Mutating a minibinder against a Cryptosporidium RRM domain

The target was an RRM domain-containing protein from Cryptosporidium, possibly represented by just one domain.

Target sequence: MSNNSRILYVRQLPYDISSTDLYDIFGRHGTIRQIRRGVGEDTKGTAFVVYDEIEDAKSALKQLSGFQVSGRYLTVLFFNNKSHY

The starting design was a 78-residue minibinder: MSEEEERVFREFLRGEGAEAARELPREIVLKIFRIHFETLKELGGRLGYEQVDPPPSYTEAERRFMRAADRFLLRRAQ

Here is the predicted structure of the unmutated complex.
Amino acid sequence: MSNNSRILYVRQLPYDISSTDLYDIFGRHGTIRQIRRGVGEDTKGTAFVVYDEIEDAKSALKQLSGFQVSGRYLTVLFFNNKSHY
Amino acid sequence: MSEEEERVFREFLRGEGAEAARELPREIVLKIFRIHFETLKELGGRLGYEQVDPPPSYTEAERRFMRAADRFLLRRAQ
């Protein structure tokens, strides 16, 4: 509970993933407020996915941890403001 | 809406948000701005990230307002 967030931090996304693909993958688990994609050398392949509800983010984390996109396995974590990403 | 959020919202609407807001009902303008303000506050204004195209459920007028609000709020976070 204390580490739960409506924001997910996602790593190992294909650099060329489309916005359509992102909404198709993550939108299945709840209503998305927004997705913010890394655009720099040190943030490419990562994204923040912001859900309306914590419960949706929890569901997405459980369902999408290890989900395979273009041969890569996604890493899905709850956003932690104290983290160095 | 918090007092800080309301002050920032009025500042946005007095300036660069005025045009984009004209096309939308007040309730929608407030809802969209709150979402963006609260999201960026939680993320701490993290640089190197940009909003992906707004969700397909929004109209073009809403998407224009969302982009304007995002630019304004990111600039303030610098």

The binder lay against the target's beta sheet. Its third helix set L43 against target I7, F48 and F79, while E42 paired with target R6. A short binder strand and the following loop ran alongside target I35 to V39, held by backbone hydrogen bonds, and reached Y23 on a target helix. From the fourth helix, binder D70 formed a salt bridge with target R36. All structures and outcomes here were computed, and none was measured experimentally.

The first candidate was L74I, in the binder's fourth helix, where leucine only grazed target R36. Computationally, it bound comparably to the starting design, which remained the current lead. Isoleucine made the same glancing contact.

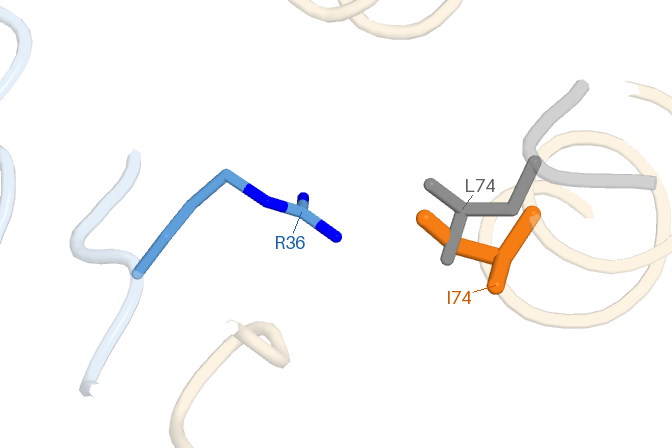
L74I beside target R36, with the old side chain gray, the new one orange and target residues blue. These views use one predicted model apiece and draw its polar contacts as dashes; the text counts only contacts that most of the models share.

L74E put an acid at the same position, on the fringe of target R36. Binding held steady in the model. The glutamate did form a salt bridge with R36, but that arginine already had binder D70 as a partner, so another may have added little.

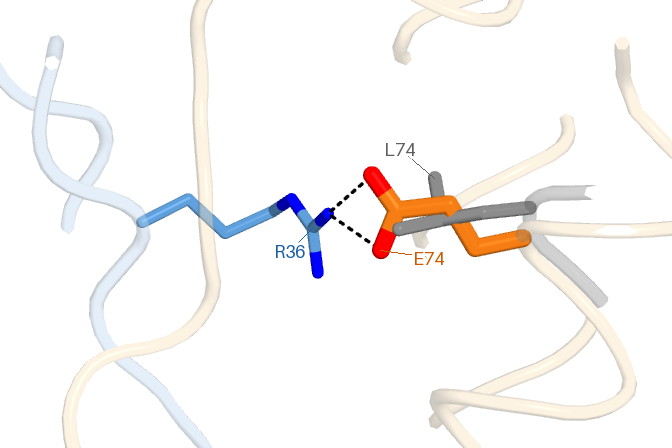
L74E with target R36.

Q51Y changed a binder strand residue that brushed target Q34, I35 and R36. Predicted binding was preserved. The tyrosine rested against Q34 and R36, binder E38 gained a salt bridge with target R6, and the backbone of binder V52 bonded to target Y23, all without a clear benefit.

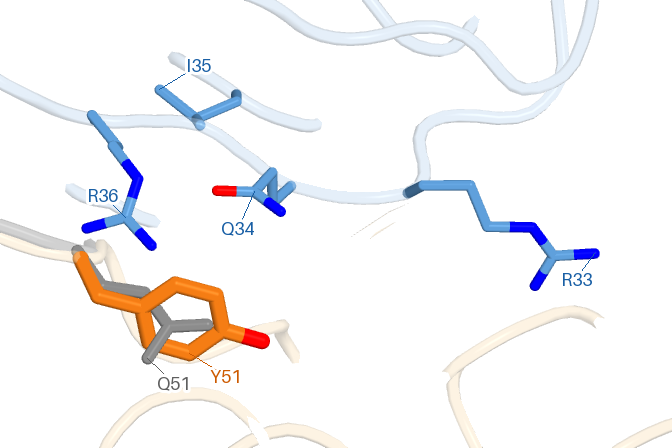
Q51Y with target R33, Q34, I35 and R36.

E50K reversed the charge of a binder strand residue that paired backbone to backbone with target R37 and leaned on V39. Computed affinity was on par with the current lead. Lysine kept both interactions, suggesting that the main chain mattered more here than the charge.

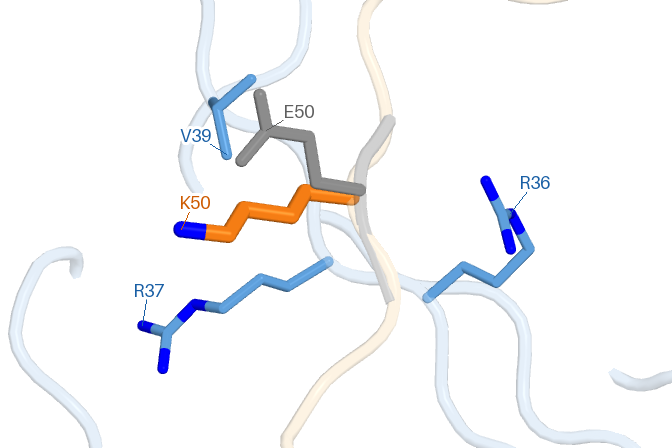
E50K with target R36, R37 and V39.

V52I enlarged a binder loop residue nestled among target S19, Y23, I35 and R37, with its backbone bonded to I35. Predicted affinity was similar. Isoleucine kept those contacts and also reached target L22, so the pocket apparently had room for more bulk without rewarding it.

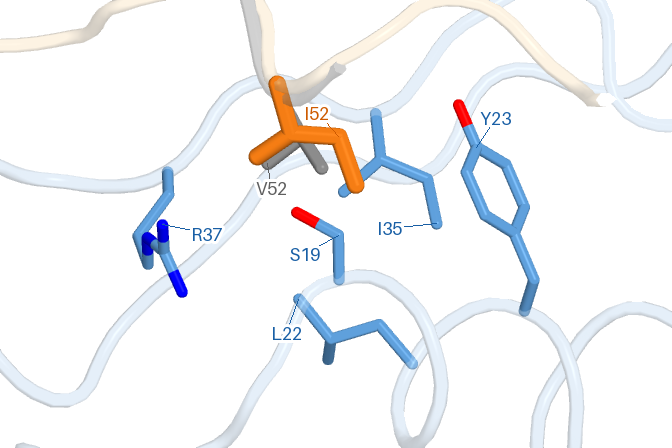
V52I with target S19, L22, Y23, I35 and R37.

Q51M revisited the binder glutamine that lightly touched target Q34, I35 and R36. Modelled affinity increased, and this candidate became the current lead. Methionine settled against Q34. A flexible nonpolar chain may fit there well, but tyrosine had also reached Q34 without benefit, so the contacts alone did not explain the gain.

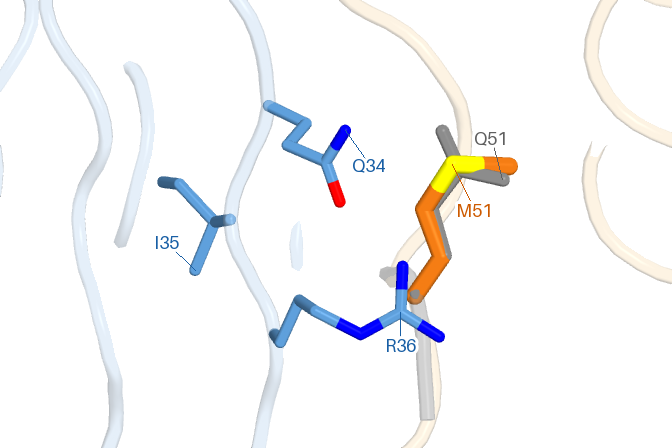
Q51M with target Q34, I35 and R36.

L74Y placed a ring where the binder's leucine skimmed target R36. The candidate was predicted to bind about as well as the current lead. Tyrosine also only skimmed R36, although binder Y49 gained contact with target T46. Position 74 seemed too peripheral for its chemistry to matter much.

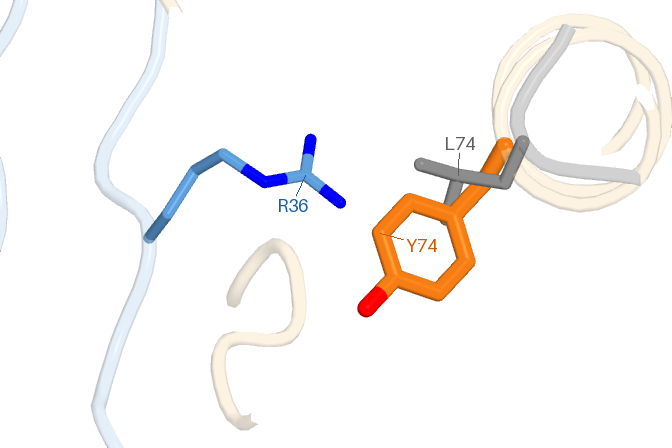
L74Y with target R36.

D53L replaced a binder loop aspartate whose backbone hydrogen-bonded to target Y23. Binding dropped in the model. Leucine made only faint contact with target S19 and Y23, the hydrogen bond disappeared, and binder P56 came away from Y23. A hydrophobic side chain probably suited this loop less well than a small polar one.

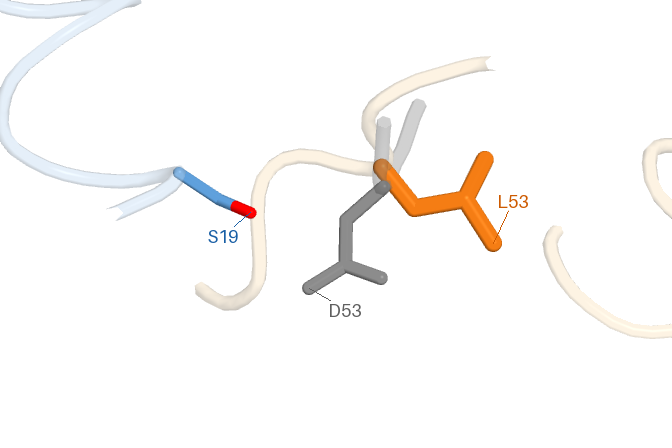
D53L with target S19.

I35D introduced an acid into the binder's third helix, where isoleucine lay against target R33. Predicted binding strengthened greatly, making this the current lead, with Q51M retained. Aspartate kept the contact and added a salt bridge to R33. Giving that arginine a complementary charge likely outweighed any repulsion from target D52 nearby.

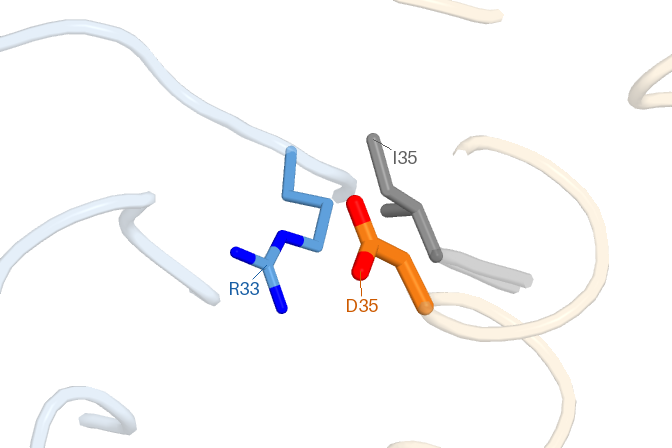
I35D with target R33.

D53F tried an aromatic residue at the binder position whose backbone bonded to target Y23. Computed affinity fell far below that of the current lead. The hydrogen bond survived this time, and binder R46 and V52 gained contacts with target N81 and L22, respectively, but binder P55 lost target R33. Leucine and phenylalanine had both cost something, which pointed to the aspartate side chain, perhaps through its effect on loop shape.

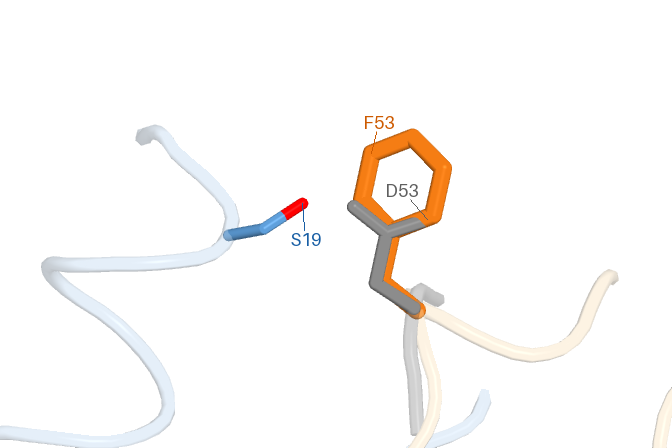
D53F with target S19.

K31R altered a lysine in the binder's third helix that sat near the like charge of target R33. Predicted affinity was similar. The arginine made no lasting target contact, so the lysine's proximity to R33 had probably cost little.

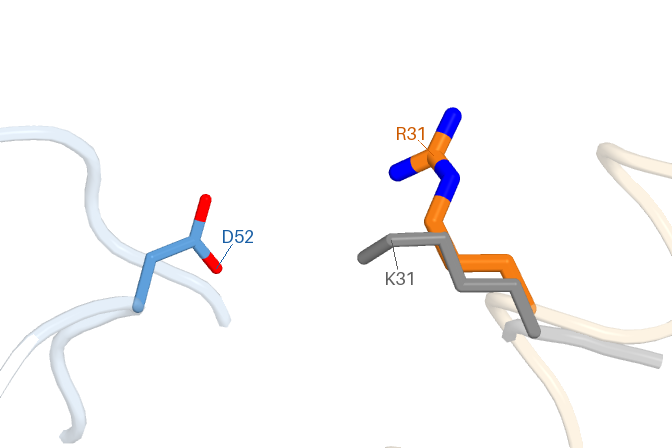
K31R with target D52.

K41R made the same exchange farther along that binder helix, at a lysine with no persistent target contact. Modelled affinity was maintained. Arginine found no partner either, consistent with a position outside the interface.

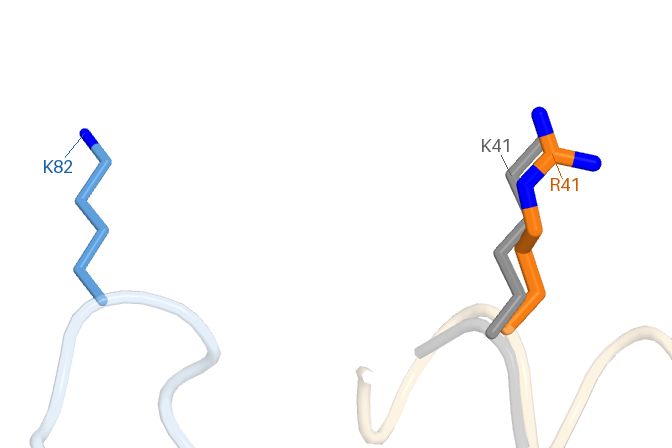
K41R with target K82.

Y58A removed a binder loop tyrosine that only just reached target R33. Computationally, it bound less well than the current lead. Alanine made no stable target contact, and binder P55 lost its contact with R33. The ring may have braced the loop, contributing more than its slight direct contact suggested.

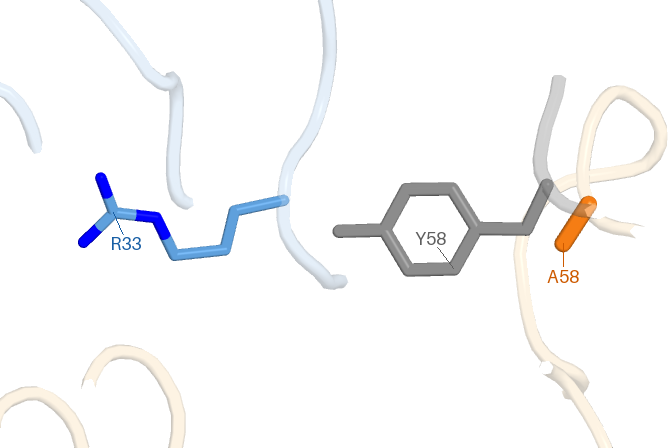
Y58A with target R33.

G48K added a side chain just before the binder strand, where the glycine backbone hydrogen-bonded to target V39 and T43. Binding rose in the model, and G48K joined Q51M and I35D in the current lead. Lysine kept those bonds, lay along target D42 and T43, and formed a salt bridge with D42. Elsewhere, binder Y49 gained a backbone bond to target R36 and binder D53 a hydrogen bond to target S19, while binder R46 left target F48. The new charge pair was a likely source of the gain.

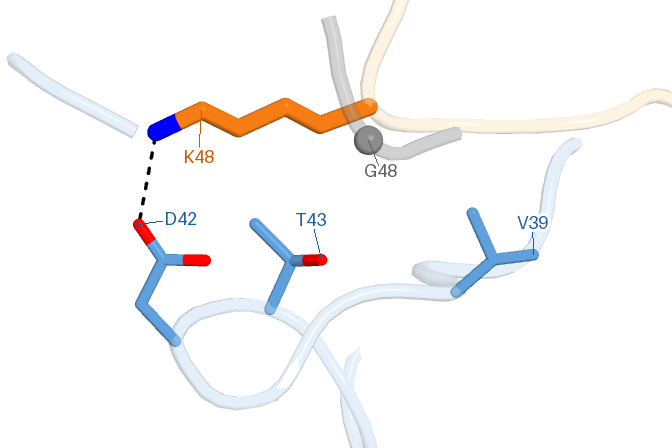
G48K with target V39, D42 and T43.

E50K was tried again in this background, where the binder glutamate still paired with the backbone of target R37 and touched V39. Predicted binding was preserved. Lysine again kept both interactions, although binder V52 lost contact with R37. The charge at position 50 still seemed unimportant.

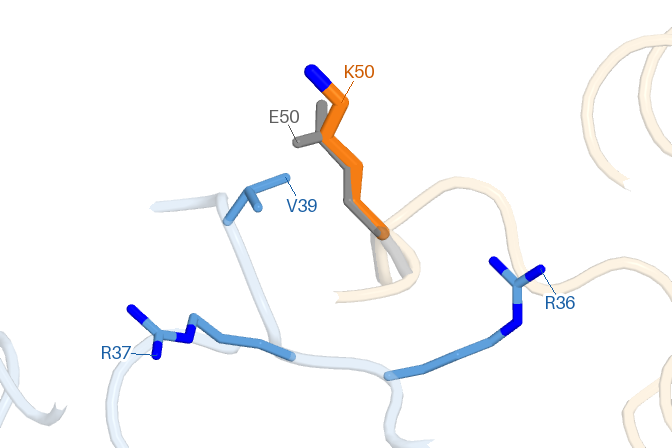
E50K with target R36, R37 and V39.

P54E replaced a binder loop proline that made marginal contact with target Y23. Computed affinity declined relative to the current lead. Glutamate was just as marginal, but binder D53 lost its backbone bond to Y23, and binder M51 and M66 both lost target Q34. New contacts from binder R46 to target F48 and Y85, and from binder V52 to Y23, did not compensate. Proline's rigidity had probably helped position its neighbors.

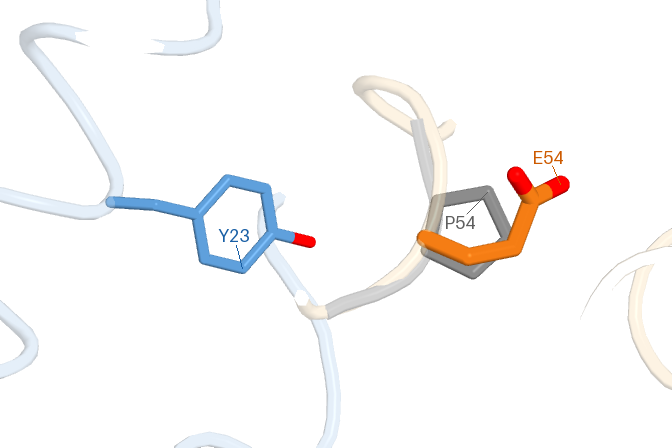
P54E with target Y23.

Y49F removed the hydroxyl from a binder strand tyrosine that lay among target R36, R37, G38, T43, T46, A47 and F48, hydrogen-bonding to T46 and, through its backbone, to R36. Predicted affinity was similar. Phenylalanine gave up the T46 bond and the A47 contact but kept the rest and reached target Y85, while binder R46 picked up target F48, S83 and Y85. The hydroxyl appeared dispensable.

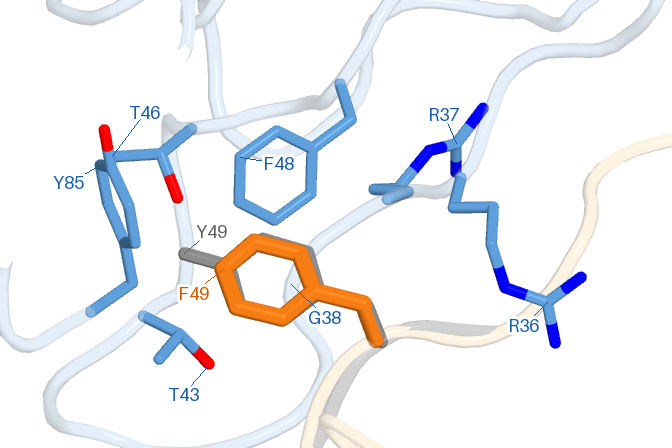
Y49F with target R36, R37, G38, T43, T46, F48 and Y85.

Y49D put a small acid in place of the same binder tyrosine, spread between target R36 and F48. Modelled affinity decreased sharply. Aspartate shifted toward target V39, G40 and T43, and binder E50 took up contacts with R36 and R37. Binder K48 lost its salt bridge with target D42 and its backbone bonds to V39 and T43. Taken with Y49F, this suggested that the ring anchored the strand in register.

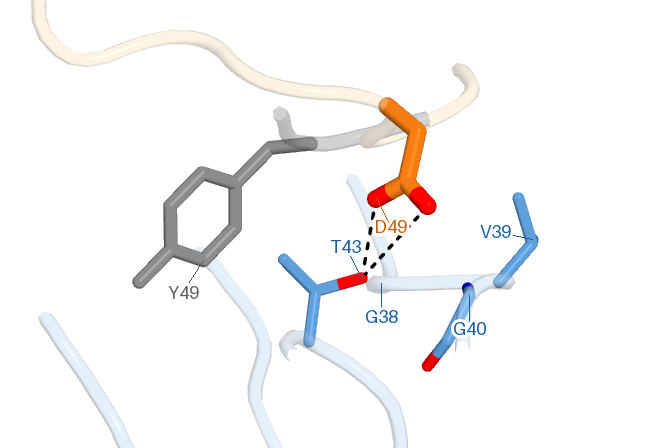
Y49D with target G38, V39, G40 and T43, with the old binder superimposed on the new pose.

The best design overall carried I35D, G48K and Q51M. It was predicted to bind far better than the starting design, with a confidently modelled interface.

Final sequence: MSEEEERVFREFLRGEGAEAARELPREIVLKIFRDHFETLKELGGRLKYEMVDPPPSYTEAERRFMRAADRFLLRRAQ

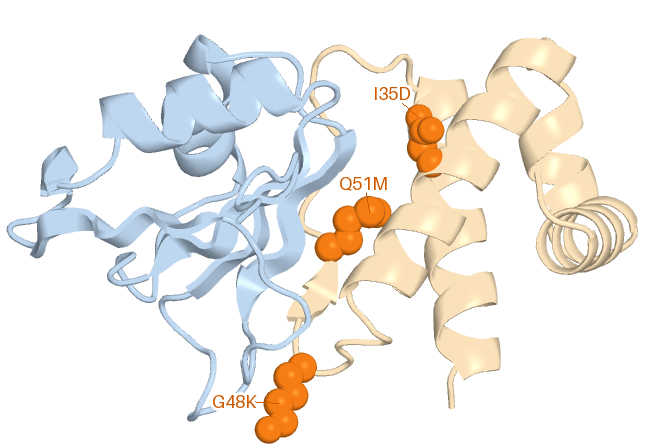
The whole final complex, with the target pale blue, the binder pale orange and the side chains that differ from the start as orange spheres.

For this target, the predictions favored a binder strand paired with the target's I35 to V39 stretch and anchored by an aromatic ring, tyrosine or phenylalanine, at binder position 49. They favored an acid at binder 35 facing target R33, a lysine at 48 facing target D42, and methionine at 51 against target Q34. Valine or isoleucine served at binder 52, and either charge at 50. Binder L43 on the target's hydrophobic patch, and the salt bridges from binder E42 and D70 to target R6 and R36, persisted in the final model but were never tested by mutation.

The predictions also favored keeping binder D53, P54 and Y58 in the loop that passes target Y23 and R33. The changes to avoid were a large hydrophobic residue at binder 53, glutamate at 54, alanine at 58 and aspartate at 49. Mutations at binder 31, 41 and 74 made little predicted difference, even when one added a salt bridge.